The binder covers a surface of strands and adjoining loops on its target, a CAT RNA binding domain-containing protein from Erysipelotrichaceae. The strands present a hydrophobic patch, with asparagines and charged side chains nearby. The starting design, a 77-residue minibinder, lays helices 1 and 4 across this surface.

Target sequence: MDYFYLKTINNNAICATNEYHHEVIILGKAIGIKCNRSFHSLVDKKLIERVFIADNENRKYIETIIGQIPLYIIQSC

Starting binder sequence: SPISERERRIAAFLASVAIESLKLFVDDPEEQLRRAREVLREAGGISAREALRRLEEILPSDGREIVRYIYSRMMSS

Structure prediction before any mutation:
């Protein structure tokens, strides 16, 4: 899946679109500094650690965004 | 008034983002686990606004900025 830059949130998060034009939040250490911040530039996949769909009420699916809840948290319950 | 299904999904999504933020931005595994347990203990049966408020108390500053941004996008659209 390719992602295209829209906006920097902070040093470790950016807003982008995916190939289906859904708005996503991308987490990655220093991604807000290291990525090419030109509008709609291709986001370097090596910087991507996690992707979340930020606003998808109009979508029929959510890119899974999981996190599986880490197993050690489940076992502690 | 009961909390809507949409608002429950937003609260759950914010909790998921919070868990992933802890994995990325908290280096100490014991502290990461402790905070993840707080995220899960706070989850369920609360409004998205209350979920955000509680997550801001748990998360480091980068994580707080991310969940706040996502909340504003999801609640305003």
């Amino acid at each position: 899946m390719d992602y295209f830059y829209l906006k920097t949130i902070n040093n470790n998060a950016i807003c982008a679109t995916n190939e289906y034009h859904h708005e996503v939040i991308i987490l990655g250490k220093a991604i807000g500094i290291k990525c090419n911040r030109s509008f709609h530039s291709l986001v370097d996949k090596k910087l991507i650690e996690r992707v979340f769909i930020a606003d998808n009420e109009n979508r029929k699916y959510i890119e899974t965004i999981i996190g599986q809840i880490p197993l050690y948290i489940i076992q502690s319950c | 008034s009961p909390i809507s299904e949409r608002e429950r999904r937003i609260a759950a999504f914010l909790a998921s983002v919070a868990i992933e933020s802890l994995k990325l931005f908290v280096d100490d595994p014991e502290e990461q686990l402790r905070r993840a347990r707080e995220v899960l203990r706070e989850a369920g049966g609360i409004s998205a606004r209350e979920a955000l408020r509680r997550l801001e108390e748990i998360l480091p500053s980068d994580g707080r900025e991310i969940v706040r941004y996502i909340y504003s996008r999801m609640m305003s659209s």

All structures and outcomes here come from computational predictions of the interface, not from measurements. Each round makes substitutions in the parent sequence, the best design up to that point.

## Round 1: I66F

The I66F variant is examined for binding to the target, and the result is a predicted loss relative to the parent sequence. Binder I66, on helix 4, rests against target A13 and L27. The variant has no reliable placement, so crowding by the larger ring is only a possible explanation. The parent sequence stays.

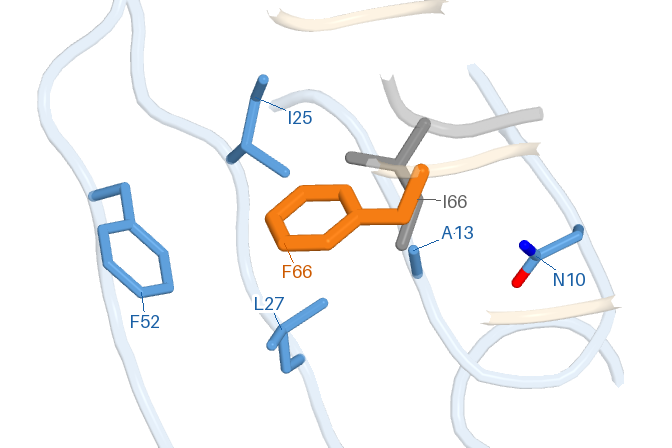
I66F near target A13, I25 and L27, with the old side chain gray, the new one orange and target residues blue. These views use one predicted model apiece and draw its polar contacts as dashes; a bond that most other predictions lack is treated as absent in the text.

## Round 2: S16Q+E20W+D62H

If S16Q+E20W+D62H is engineered into the binder, the target is expected to find it a tighter partner. On helix 1, Q16 reaches target I65, where serine only grazed target F52. Binder W20 gives up glutamate's salt bridge to target R50 but lies against R50, F52 and Q68. On helix 4, H62 keeps the backbone hydrogen bond to target N10 and loses the bond to N12.

Elsewhere, binder I19 gains contact with target I69, and binder F25 with target L27 and G28, while binder L24 loses its backbone hydrogen bond to target K29. Broader packing may outweigh the lost polar contacts, though no single substitution can be credited. The variant becomes the parent sequence.

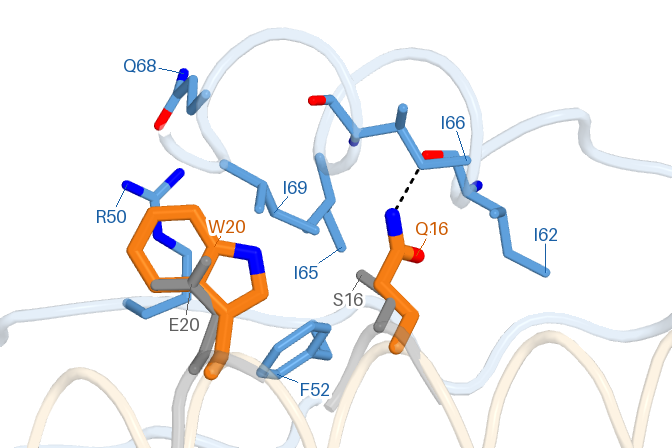
E20W and S16Q with target R50, F52, I65 and Q68.

## Round 3: V17I+W20Y+L24E

With V17I+W20Y+L24E, the modelled complex seems more loosely bound. In the parent's helix 1, V17 meets target F52, W20 covers target R50, F52 and Q68, and L24 touches target L27 and E49. The new contacts are uncertain. A glutamate near target E49 could be repelled, but the other substitutions may also matter. None is kept.

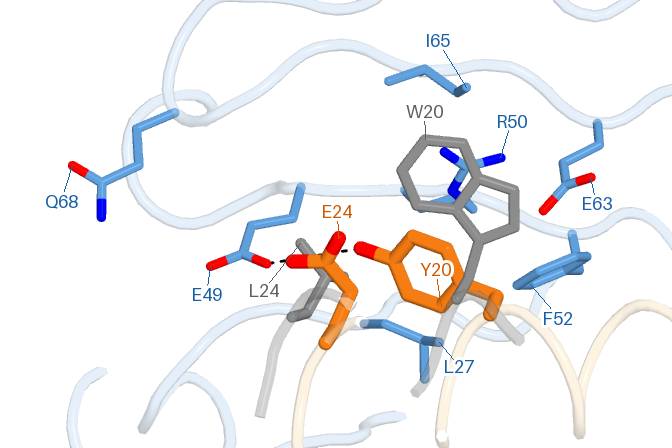
W20Y and L24E with target L27, E49, R50 and F52.

## Round 4: I70H

The computed consequence of I70H for complex formation is a large loss. Binder I70, on helix 4, sits against target I25. Polar histidine plausibly suits this hydrophobic neighbour poorly, although the prediction settles on no dependable arrangement. Isoleucine stays in the parent sequence.

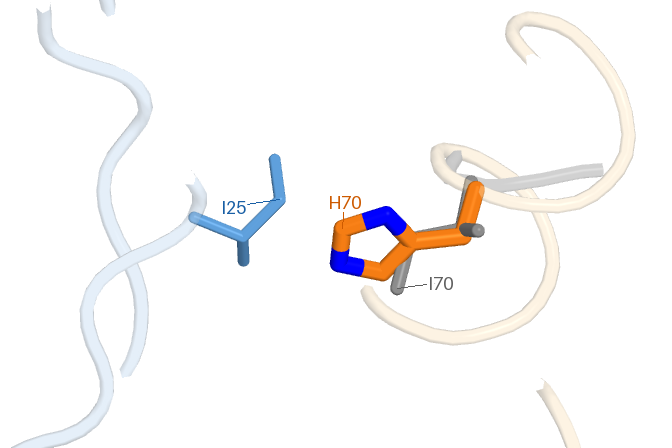
I70H beside target I25, with the variant laid onto the parent's pose.

## Round 5: I70V

Judged against the parent sequence, I70V confers improved predicted binding. The shorter valine only brushes target I25, the binder shifts, and binder I19 loses contact with target I69. These reduced contacts do not explain the gain; perhaps a smaller nonpolar side chain lets the helices settle better. I70V is carried forward.

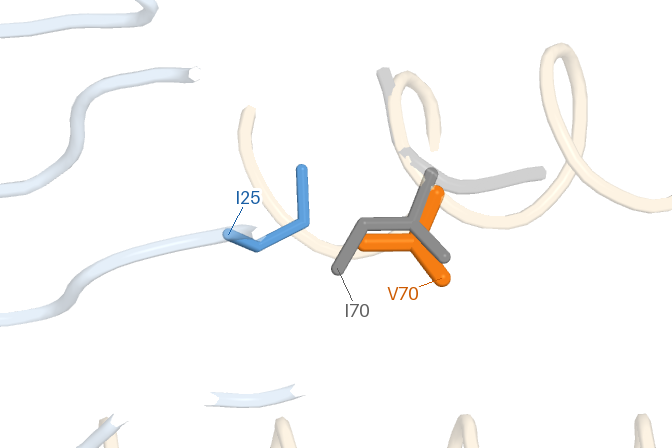
I70V beside target I25.

## Round 6: F25S+Y69R

Given F25S+Y69R, the binder is predicted to bind much worse. Binder F25, on helix 1, spreads over target N12, L27, G28 and K29, while Y69, on helix 4, lies along target K7, I9 and I25. The variant cannot be placed with confidence. Losing both rings probably removes useful packing, and arginine may be unwelcome near target K7. The parent sequence is unchanged.

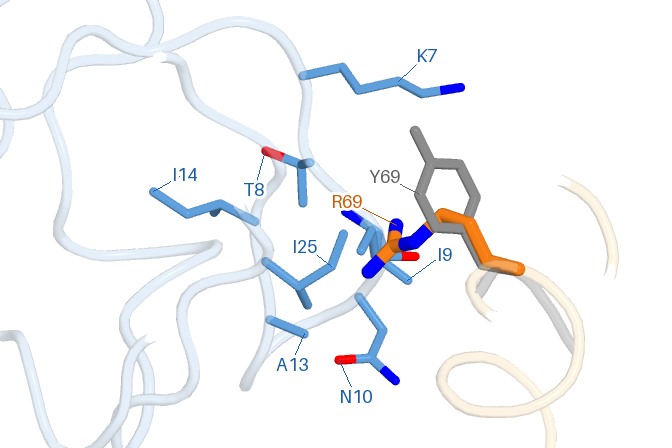
Y69R near target K7, I9 and I25, with the variant laid onto the parent's pose.

## Round 7: Q16L+L24M+R73K

For Q16L+L24M+R73K, the result is a large loss in predicted binding. In the parent, binder Q16 now touches target Y61, binder L24 meets target L27 and E49, and R73 on helix 4 forms a salt bridge with target E23. Methionine remains nonpolar and lysine positive, so shape and reach may matter, but without a trustworthy structure the cause is unresolved. All three are discarded.

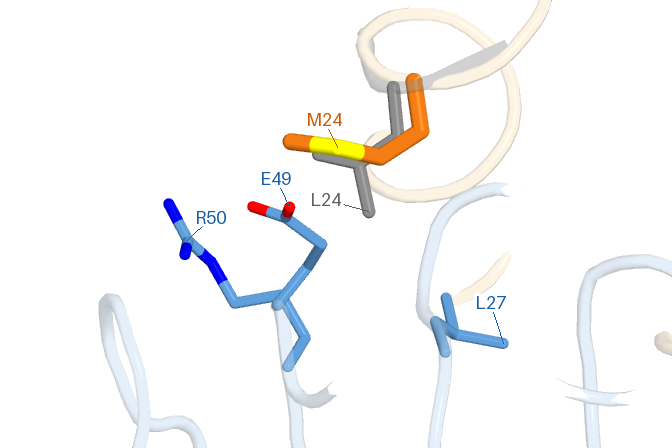
L24M near target L27, E49 and R50, with the variant laid onto the parent's pose.

## Round 8: Q16H+F25S

Building in Q16H+F25S is expected to make the binder a far looser partner. Binder H16 trades glutamine's packing against target Y61 for a glancing contact with target F52. Binder S25 only skims target N12, whereas phenylalanine also covered L27, G28 and K29. The binder shifts, bringing its L24 to target G28 and its I66 to target N10, apparently without making up for the lost packing. Neither substitution is kept.

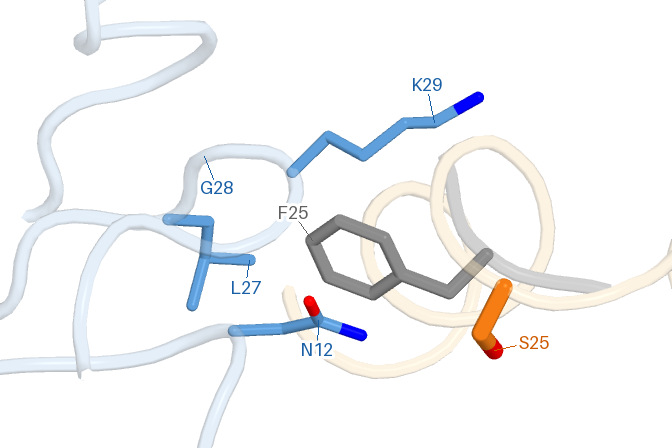
F25S with target N12, L27, G28 and K29.

## Round 9: S21F+F25L

With S21F+F25L, the complex seems much more loosely bound in the prediction. Binder S21, on helix 1, lies just within reach of target L27, which binder F25 also covers. A ring at position 21 may not fit, and leucine may cover less of the target's loops, but the variant's position is too uncertain to tell. The parent sequence stands.

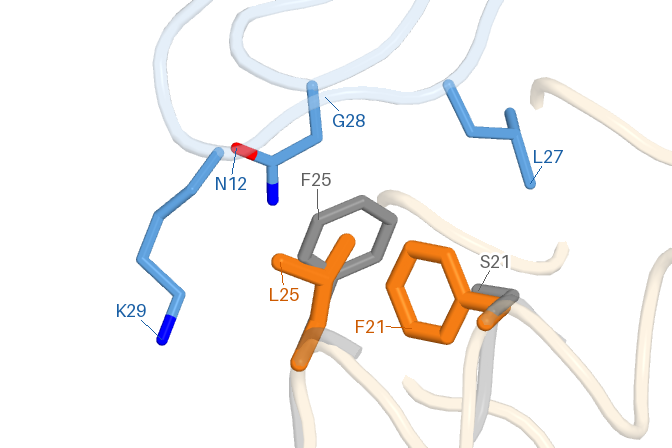
F25L and S21F near target N12, L27, G28 and K29, with the variant laid onto the parent's pose.

## Round 10: L24H+R73S

L24H+R73S brings a large loss in computed binding. Histidine replaces the binder leucine lying against target L27 and E49, and serine cannot reproduce arginine's salt bridge to target E23. Either change could be responsible, and no reliable new contacts emerge. Both are dropped.

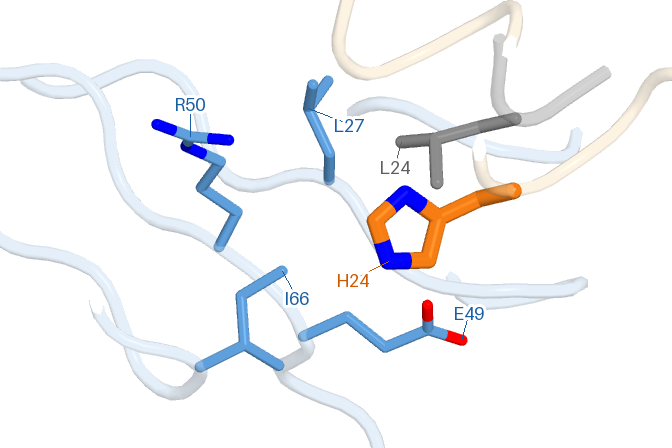
L24H with target L27, E49 and R50.

## Round 11: F13W+H62Y

Compared with the parent sequence, F13W+H62Y confers greatly diminished predicted binding. On helix 1, F13 contacts target F52 and Y61, whereas W13 contacts target F52, I53 and A54. Binder Y62 preserves histidine's backbone hydrogen bond to target N10. The binder moves, perhaps to accommodate the larger rings, but the contacts alone do not explain the loss. The variant is set aside.

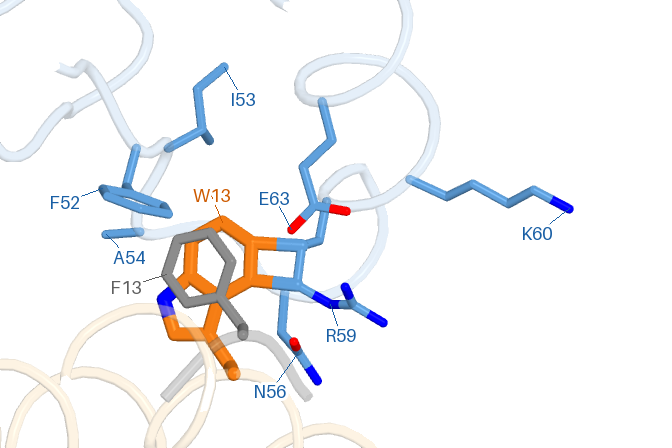
F13W with target F52, I53 and A54.

## Round 12: S61R+H62D

If the binder is given S61R+H62D, it is predicted to bind much better. Restoring aspartate at binder position 62 keeps the backbone hydrogen bond to target N10, and adds hydrogen bonds to N10 and N12 and packing against N12. A carboxylate is a good acceptor for asparagine amides, which may explain the gain. Its helix 4 neighbour, position 61, makes no lasting target contact as serine or arginine, though an indirect contribution remains possible. Both substitutions enter the parent sequence.

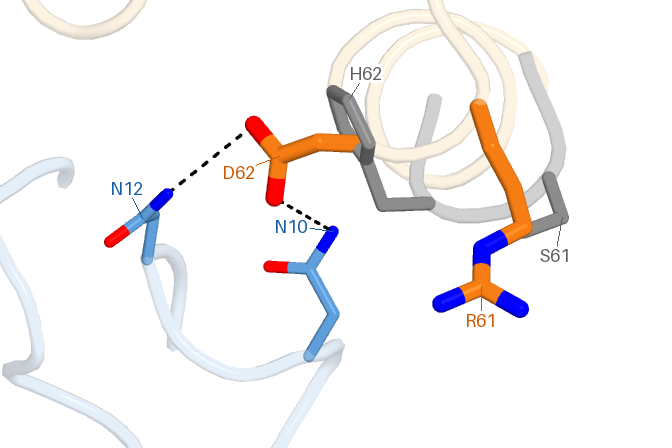
H62D and S61R with target N10 and N12.

## Round 13: I66Y

Modelled binding for I66Y shows a large loss relative to the parent sequence. Binder I66 fits against target A13 and L27, and with tyrosine there, no convincing bound arrangement is found. Together with I66F, this suggests that the site has little room for an aromatic ring. Isoleucine is retained.

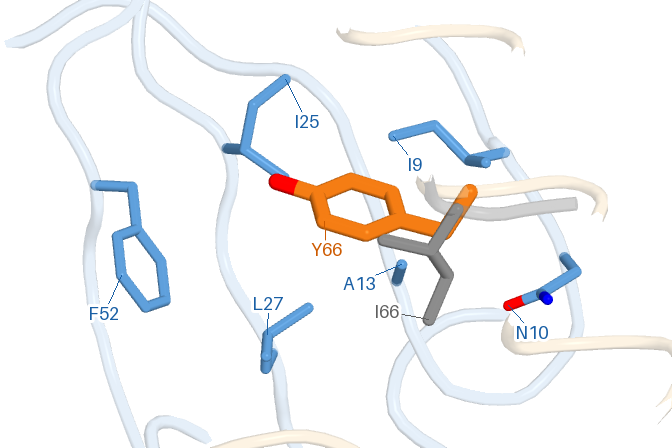
I66Y near target A13, I25 and L27, with the variant laid onto the parent's pose.

## Round 14: S21N+L24Y

With S21N+L24Y engineered in, the target is expected to find the binder a much looser partner. Binder N21, like serine, hardly reaches target L27. Binder Y24 hydrogen bonds to the backbone of target E49 and leans on E49 and R50, giving up leucine's contact with L27. The binder shifts, and its D62 loses a hydrogen bond to target N10 and its packing against N12. The new bond thus seems to come at the expense of more useful contacts. Neither substitution advances.

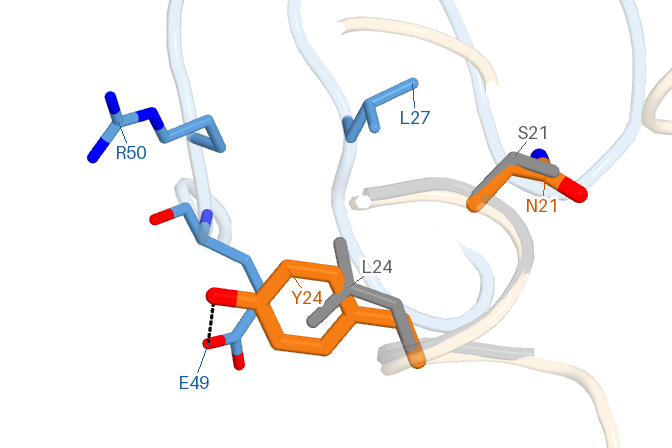
L24Y and S21N near target L27, E49 and R50, with the old binder laid onto the new pose.

## Round 15: F13M+F25Y+I66Q

With F13M+F25Y+I66Q, the modelled complex seems far more loosely bound. Binder M13 maintains contact with target F52. Binder Y25 adds hydrogen bonds to the backbone of target N12 and G28, and binder Q66 bonds to target N10 while still touching A13. However, both lose contact with target L27 in a shifted complex, suggesting that polar bonds compensate poorly for covering this leucine. The parent sequence stays.

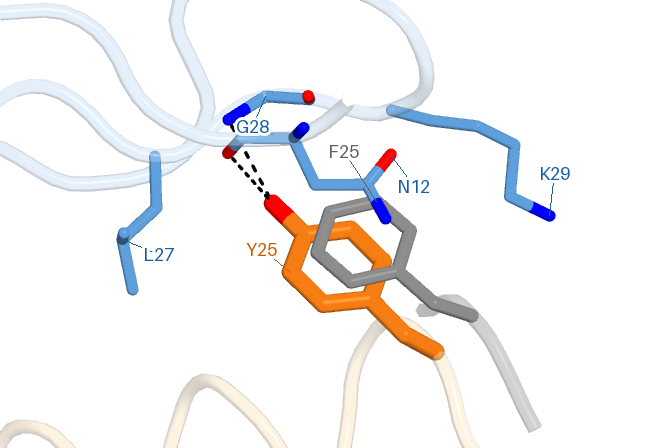
F25Y with target N12, L27, G28 and K29.

## Round 16: R6K+V17Q+I66V

The predicted consequence of R6K+V17Q+I66V is a large loss of binding. Binder R6, on helix 1, has no persistent target contact, while V17 meets target F52 and I66 meets target A13 and L27. Polar glutamine and shorter valine could each weaken that hydrophobic packing, though the variant's geometry is unresolved. None is carried forward.

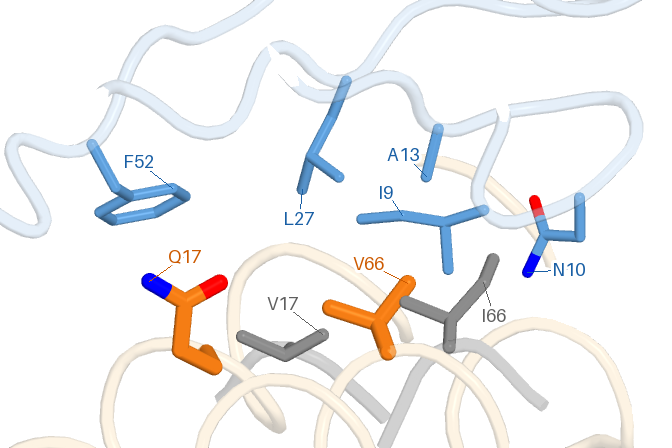
I66V and V17Q with target A13, L27 and F52.

## The resulting design

The best design comes from round 12 and carries S16Q+E20W+S61R+I70V relative to the start. It is predicted to bind far better than the starting design, with a confidently modelled interface.

Final binder sequence: SPISERERRIAAFLAQVAIWSLKLFVDDPEEQLRRAREVLREAGGISAREALRRLEEILPRDGREIVRYVYSRMMSS

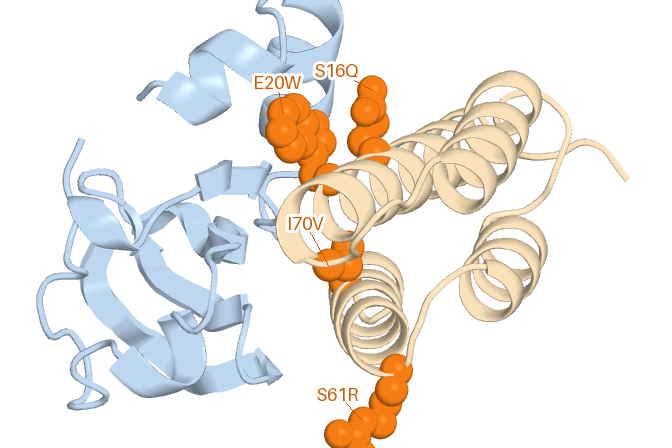
The whole final complex, with the target pale blue, the binder pale orange and side chains that differ from the start as orange spheres.

## What the target wants

The predictions favor close-fitting hydrophobic cover for the target's strands. On binder helix 1, F13, V17 and W20 gather around target F52, while L24 and the ring of F25 cover target L27. Helix 4 supplies aliphatic I66 against target A13 and L27, and aromatic Y69 along target K7, I9 and I25. Single substitutions support isoleucine over aromatic rings at binder position 66, and valine over isoleucine or histidine at 70; preferences elsewhere are inferred from combined changes.

Around this patch, the favored design pairs binder D62 with target N10 and N12, binder E65 with target N10, and binder R73 with target E23, and binder S77 makes a backbone hydrogen bond to target R59. The predictions disfavor variants that put polar residues in the hydrophobic contacts, replace binder F25 or R73, or gain hydrogen bonds while giving up packing against target L27.